A pocket that mixes greasy side chains with positive charges and exposed backbone poses an awkward chemical problem. A binder has to cover the hydrophobic surface while supplying partners for the polar groups it cuts off from water. Bacterial thiamine-phosphate synthase presented such a site to a 64-residue helical minibinder.

The target sequence: MIYRKNFDLSIYFIADSSVCAGRAIEDVVTAAVKGGATMVQLRNKVCTRDIVADEARRVQSVLADSKVAFIINDHVELAAEIGADGVHIGQEDLSVKEARSIIGADAILGLTAFTRTHYDALDPDMIDYVGTGPFHATLTKPDKPVLGADGFAQLAKSSPVPVVGIGGITPENAGDVIAAGAQGVAMMRAVSEASDPQGAARNFVKAVEGAR

The starting binder: SELAEQIREDIEEVMKNPFATEKDRQDLEQMLASLPDGDYAFIVDDLVHIAGGLDRLEAAAAAQ

Predicted starting complex, target first:
Amino acid sequence: MIYRKNFDLSIYFIADSSVCAGRAIEDVVTAAVKGGATMVQLRNKVCTRDIVADEARRVQSVLADSKVAFIINDHVELAAEIGADGVHIGQEDLSVKEARSIIGADAILGLTAFTRTHYDALDPDMIDYVGTGPFHATLTKPDKPVLGADGFAQLAKSSPVPVVGIGGITPENAGDVIAAGAQGVAMMRAVSEASDPQGAARNFVKAVEGAR
Amino acid sequence: SELAEQIREDIEEVMKNPFATEKDRQDLEQMLASLPDGDYAFIVDDLVHIAGGLDRLEAAAAAQ
Repeated sequence: MIYRKNFDLSIYFIADSSVCAGRAIEDVVTAAVKGGATMVQLRNKVCTRDIVADEARRVQSVLADSKVAFIINDHVELAAEIGADGVHIGQEDLSVKEARSIIGADAILGLTAFTRTHYDALDPDMIDYVGTGPFHATLTKPDKPVLGADGFAQLAKSSPVPVVGIGGITPENAGDVIAAGAQGVAMMRAVSEASDPQGAARNFVKAVEGAR
Repeated sequence: SELAEQIREDIEEVMKNPFATEKDRQDLEQMLASLPDGDYAFIVDDLVHIAGGLDRLEAAAAAQ
């Protein structure tokens, strides 16, 4: 069995240029990494492939001398083409087998999974981590979280691979996600739209370290 | 789905917030439109971000 690159899910920053408050995506990524992001995903569901490829090369360039894994969302062929560290796919994207055949044996492959049916189908020989959420949903119904601590924990306990929590995660609630069994937390706008993305990422680091 | 219904109800409740700006309402409308085929975790991230901002405005108004 071939094992992939080492990666750290602790502080998984999801970079989407549409929510960077007018800043260049690579500058926001640089600030997030300085704040302590341990993993970065490029996500762009709206732009043409050429624009996404240009963004991917710029983000890869600022990560080149770091230990931060660079993951591309959905664009499996692009990830292979530029030699990104890995790819993340959803349930409606390419199959896990197809994605693995394109990116190769050594690249990181992440999968979105948030139901029992999704988890029952996980193949730990093919995937390296799962993203599970949303954990929290609303400030309007604080006693009715979407998965909640118990729902998340039941899935995470059954996972054959590390789990990163996503959806509704703030520095104030990230500790609950870690306590429920996540190996890290993912966030997007909480960092990328912050007036100080470096400080925002630092706040997630403090929350996650404090819950360990 | 049951999850999609929970998220829809939460979006609609945040839309009623009197501190919501026109931009907030446009973003919330986009979330509703994308919900049938959207990434629930990212929709919820956007929702929590907007709701958190509205809570800060509400708290500031109460403090006078």

Every structure and binding effect described here was computed, and none was measured. Each design was made from the best one so far, the incumbent, and compared with it. Changes were always to the binder, and the contact partners named are always the target's.

The first design combined D10E, Y40V, F42I and D45L. Originally, D10 lay against the target's T138, Y40 against F114, and F42 among I14, R43, I166 and M188, while D45 hydrogen-bonded to the G168 backbone. Predicted binding was much weaker. The binder could not be placed reliably, so the loss could not be traced to a particular contact.

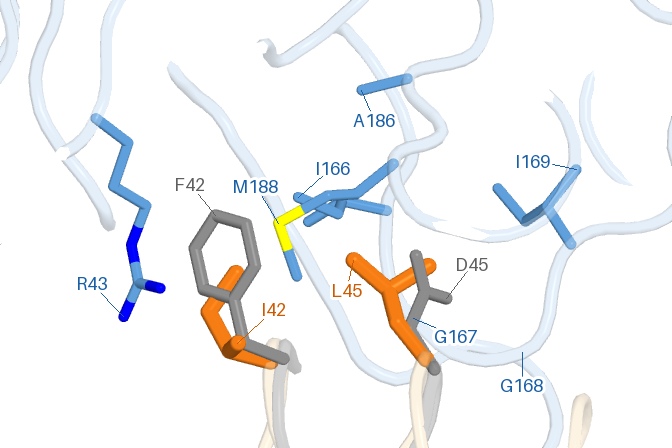
F42I and D45L overlaid on the earlier pose near target R43, I166, G168 and M188, with old side chains gray, new ones orange and target residues blue. These views use one predicted model apiece and draw its polar contacts as dashes; the text goes by what most predictions agree on, which may be fewer bonds.

Next came F42A, V44L, V48G and A51S, all in the third helix. F42 occupied the pocket, V44 touched the target's P134, A137 and G167, V48 met G168, and A51 had no regular partner. This was expected to be a much weaker binder. Its position was uncertain, though shrinking F42 and V48 plausibly removed useful hydrophobic surface.

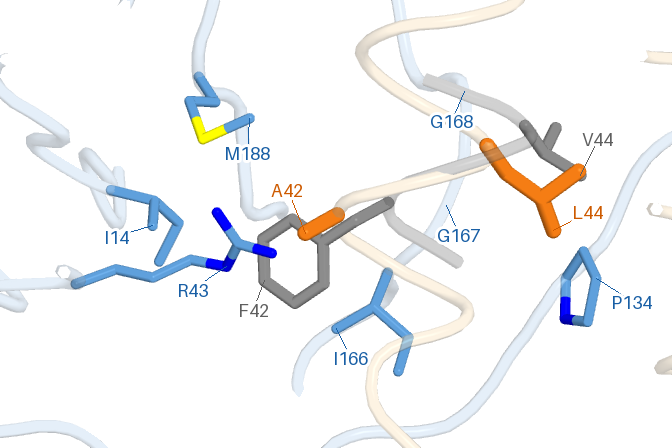
V44L and F42A with target I14, R43, P134 and G167.

L3I, D10Y, D45W and G52F altered the leucine that rested on the target's F114, P134 and V146, the aspartates at T138 and G168, and an unengaged glycine. Predicted affinity was far lower, with no dependable structure. Tryptophan may have been too bulky for a spot so close to the target's backbone.

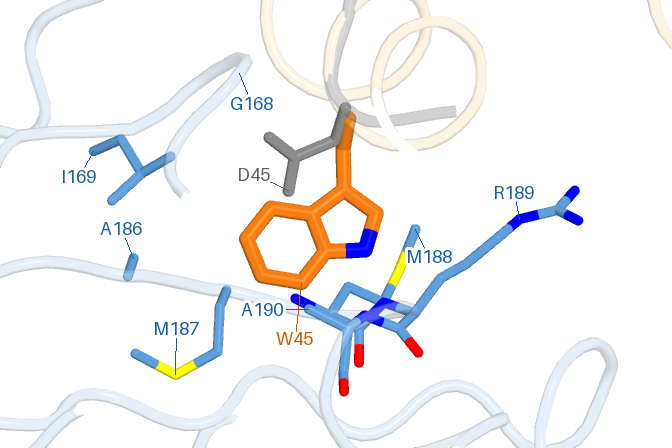
D45W overlaid on the earlier pose beside target G168, M188 and R189.

In the design with V14A, A41T, F42N and D45S, the pocket phenylalanine and backbone-bonding aspartate were replaced again. V14 had grazed the target's T140, and A41 had leaned on I166. The set was predicted to diminish binding, and the modelled complex was too uncertain to show why.

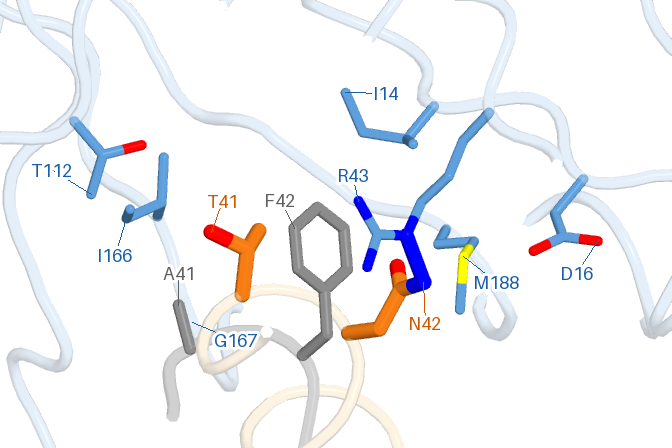
F42N and A41T among target I14, R43, I166 and M188.

A41Y, D45E and D46G changed the residues facing the target's I166 and G168, along with D46, which formed a salt bridge to R189. Predicted binding was about the same. Y41 reached I14, I166 and G167, and E45 bonded to the R189 backbone, but the salt bridge vanished, F42 left I14 and I166, and Y40 left F114. Gains and losses may have cancelled.

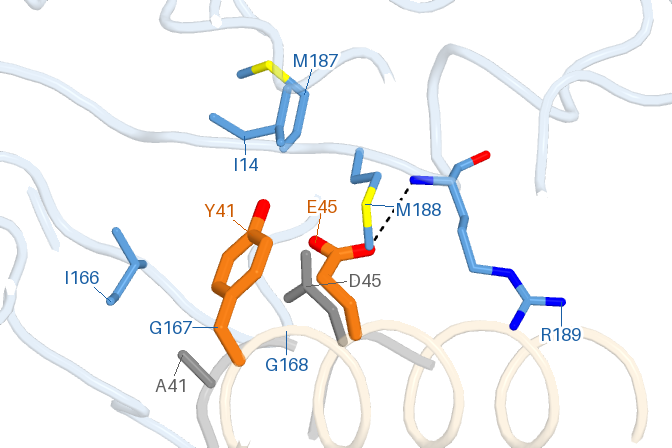
D45E and A41Y with target I14, I166, M188 and R189.

A41Y appeared again with D46E, V48M and H49N. The old residues touched the target's I166, R189 and G168, with H49 also hydrogen-bonding to E193. Predicted affinity was lower, and no trustworthy arrangement emerged. Since Y41 had just been tolerated, its companions or the combination seemed the likelier cause.

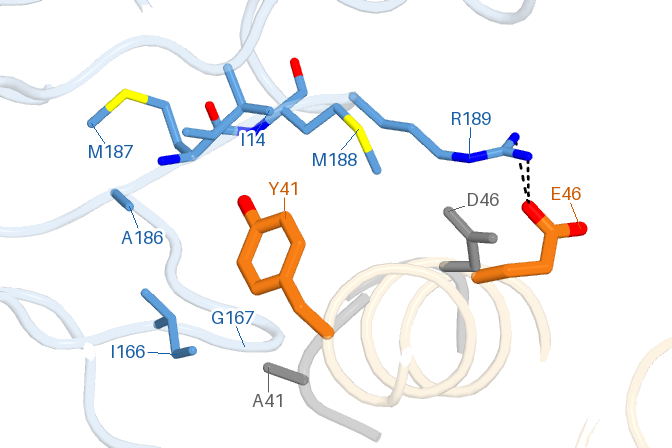
A41Y and D46E near target I166, G167 and R189.

Another design paired F42Y with D46S. F42 sat among the target's I14, R43, I166 and M188, and D46 held the salt bridge to R189. Predicted binding was much stronger, and this became the incumbent. Y42 stayed against I14, R43 and I166 and added a hydrogen bond to Q41, suggesting that its hydroxyl satisfied a polar group in a partly greasy pocket. S46 still touched R189, and the binder's D10 gained bonds to T138 and the L139 backbone. Neither change was tested alone.

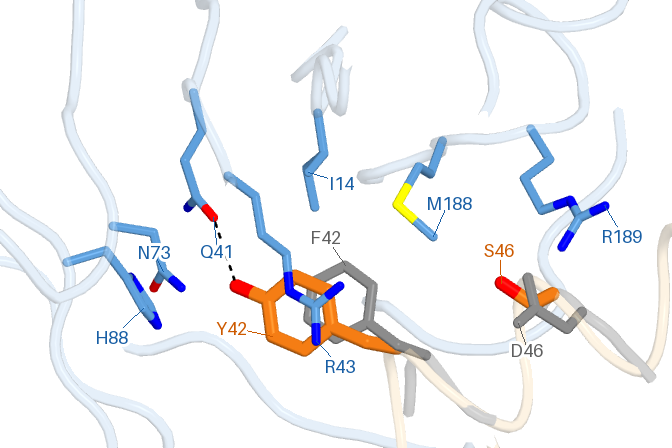
F42Y and D46S with target I14, Q41, R43 and R189.

On that background came D39S, Y40S, D45A and V48I. D39 formed salt bridges with the target's R43 and K45, Y40 covered F114, D45 bonded to the G168 and M188 backbone, and V48 touched G168. The result was expected to be a far weaker binder. It had no well-defined placement, perhaps because carboxylates suited to these positive charges and backbone groups were gone.

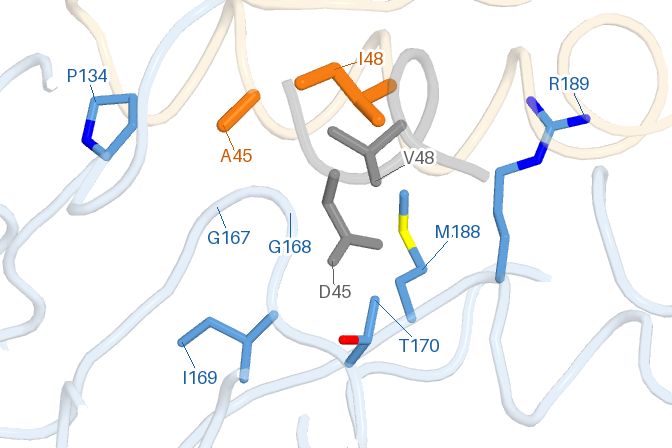
D45A and V48I overlaid on the earlier pose near target G167, G168 and M188.

A41G and H49Y removed the methyl group beside the target's I166 and replaced the histidine that touched R189 and bonded to E193. Predicted affinity was essentially unchanged, so the incumbent stayed. G41 only skimmed the surface, while Y49 lay across R189, A190 and E193 without the hydrogen bond, possibly an even trade of polar contact for packing.

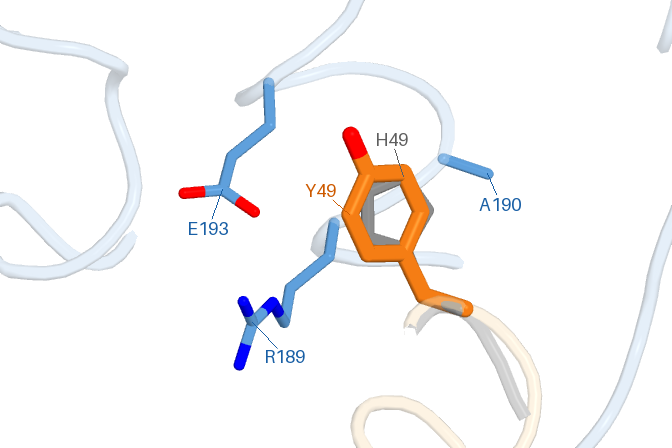
H49Y beside target R189, A190 and E193.

D39W, V44L, D45H and I50W put larger residues where D39 paired with the target's R43 and K45, V44 met P134 and G167, D45 bonded to backbone, and I50 touched R189. Together they were predicted to diminish binding sharply. No reliable structure resulted, but crowding and lost negative charge were both plausible causes.

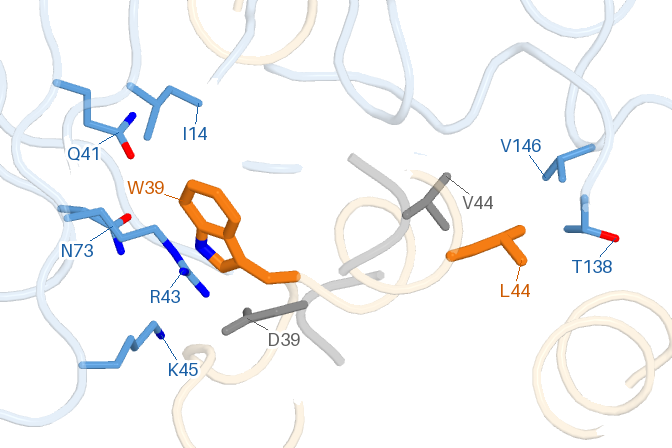
D39W and V44L overlaid on the earlier pose with target Q41, R43, K45 and V146.

The next design carried D10E, E13R and H49Y. D10 was hydrogen-bonded along the target's T138, L139 and T140 loop, E13 had no lasting contact, and H49 faced R189 and E193. Predicted binding hardly moved. E10 formed a salt bridge with K141, R13 bonded to T140, and Y49 again reached A190. The loss of D10's hydrogen bonds and of the bridge from D39 to K45 may have offset these gains.

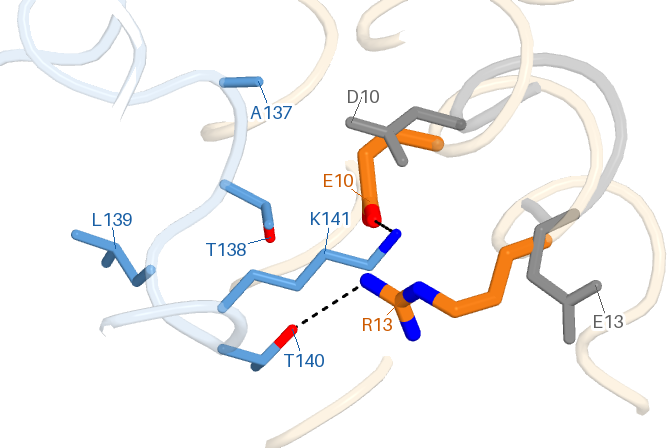
D10E and E13R along the target loop from A137 to K141.

E9L, D27Q, Y40L and V44T followed. E9 brushed the target's T140, D27 paired with R189 while lying near the like-charged E193, Y40 touched F114, and V44 met P134 and G167. Predicted affinity was lower. L9 had no stable partner and L40 kept F114, while Q27 traded its salt bridge for a hydrogen bond and T44 lost P134. Those losses, with a loosening of D10's hold on the loop, could account for the decline.

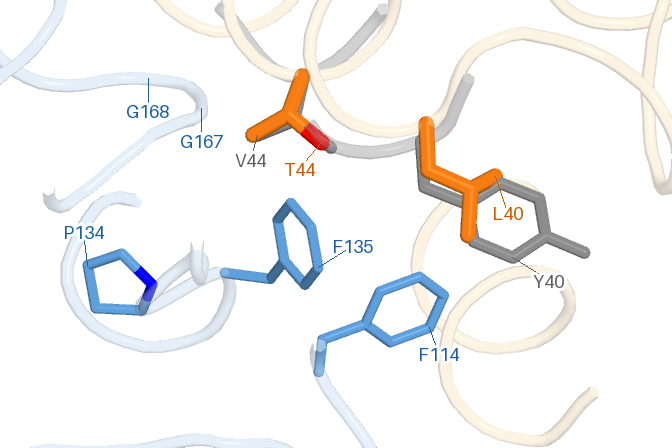
V44T and Y40L with target F114, P134 and G167.

D10E and A41G were then combined, replacing the aspartate on the target's T138 loop and the alanine against I166. This was expected to bind about as well as the incumbent. E10 bonded to T138 and T140 but gave up the loop's backbone, and G41 made only glancing contact. The interface seemed to rearrange without net benefit.

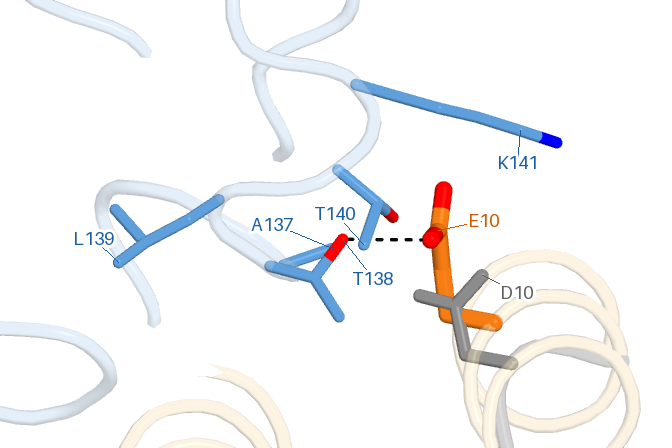
D10E beside target A137, T138 and T140.

L3M and E5D joined D10E and H49Y in another design. L3 touched only the target's V146, E5 had no regular partner, D10 held the T138 loop, and H49 bonded to E193. The combination was predicted to boost binding, and all four changes were carried forward. M3 spanned F114, V146 and L147, E10 rested on A137 and T138, Y49 covered R189 and E193, and D5 stayed unengaged. Because D10E and H49Y had appeared in neutral designs, the flexible methionine was an appealing explanation, though it was never isolated.

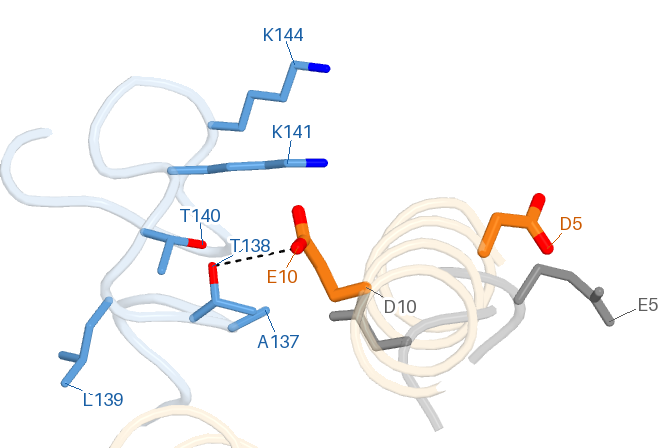
D10E and E5D with target A137, T138, K141 and K144.

Q6E, A41G, Y42F and Y49A were applied to this new incumbent. Q6 bonded to the backbone of the target's K144 and P145, A41 touched I166, Y42 bonded to Q41, and Y49 lay over R189 and E193. Predicted binding was far weaker. E6 lost the backbone bonds, G41 made little contact, A49 kept only R189, and F42 lost Q41, I14 and I166. That fitted a role for the Y42 hydroxyl in seating the ring, although the other losses could have mattered too.

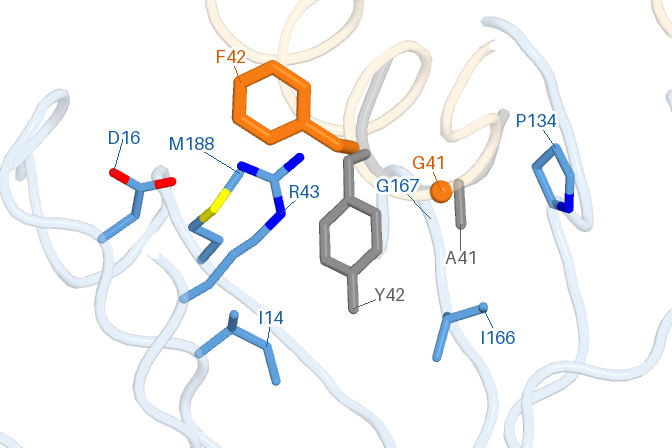
Y42F and A41G among target I14, R43, I166 and M188.

A41G was also tried with G53K and L57A. Of the old residues, only A41 had a consistent target partner, I166. Predicted affinity was higher, making this the incumbent. G41 lightly brushed P134, I166 and G167, K53 and A57 remained unengaged, and the binder's E10 gained a salt bridge to K141. The contacts did not clearly explain the improvement, especially as earlier designs with A41G had brought none.

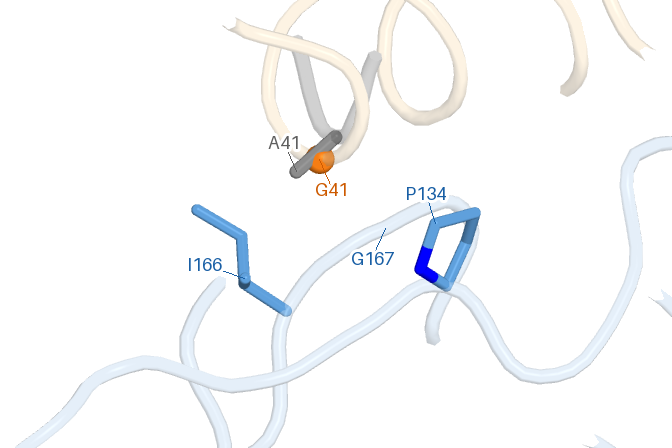
A41G beside target P134, I166 and G167.

Y42R and D55Y replaced the tyrosine nestled against the target's I14, Q41, R43 and I166, and an aspartate that grazed T140. The design was expected to be a weaker binder. Y55 remained peripheral, while R42 touched only R43. Placing one positive charge beside another, and giving up the ring's packing and hydrogen bond, probably explained the drop.

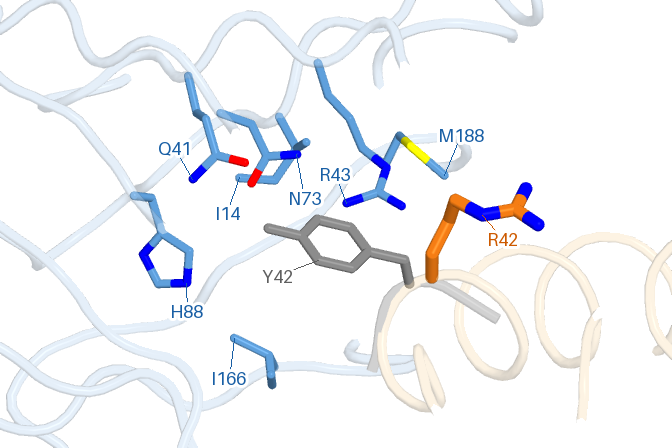
Y42R with target I14, Q41, R43 and I166.

E9Q, E10K, Y40F and V44M were tried together. E9 was unengaged, E10 paired with the target's K141, Y40 touched F114, and V44 fitted against P134, A137 and G167. Predicted affinity was much lower. Q9 stayed free and F40 kept F114, but K10 touched only L139 and M44 only P134. Charge reversal near K141 and a poorer fit at position 44 were both likely contributors.

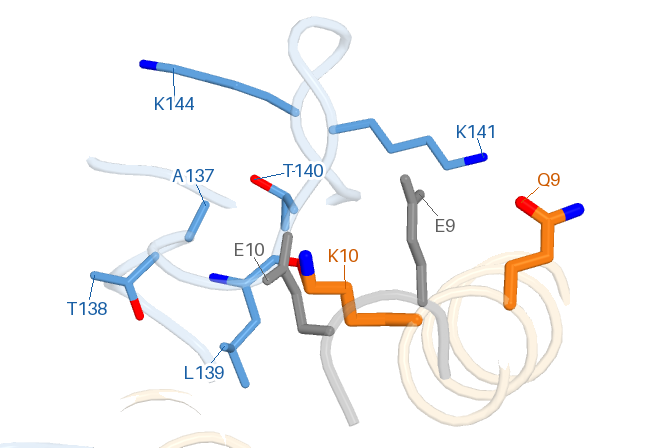
E10K and E9Q near target T138, L139 and K141.

The best design overall was the incumbent carrying L3M, E5D, D10E, A41G, F42Y, D46S, H49Y, G53K and L57A. Its predicted binding was much stronger than the starting binder's, and its interface was modelled with confidence.

Its sequence: SEMADQIREEIEEVMKNPFATEKDRQDLEQMLASLPDGDYGYIVDSLVYIAGKLDRAEAAAAAQ

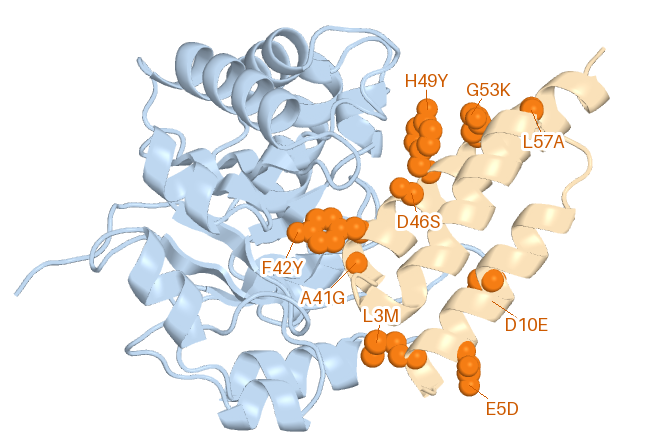
The whole final complex, with the target pale blue, the binder pale orange and side chains that differ from the start as orange spheres.

For this target, the predictions favored an interface built around the binder's third helix. At its center was tyrosine at 42, with its ring against the target's I14, R43 and I166 and its hydroxyl bonded to Q41. Around it, they favored acidic side chains at 39 for R43 and K45, at 27 for R189, at 10 for the loop from A137 to K141, and at 45 for the backbone near M188. Packing came from methionine at 3 and tyrosine at 40 on the F114 patch, compact valines at 44 and 48, and a ring at 49 over R189 and E193, while glutamine at 6 bonded to the P145 backbone.

Binder positions 41 and 46 were more forgiving, and a salt bridge from 46 was dispensable. Since changes always came in groups, the warnings are inferences, but the predictions argued against positive charge at 10 or 42, losing the aromatic ring at 42, removing the carboxylate at 39 or 45, and putting larger side chains at 44.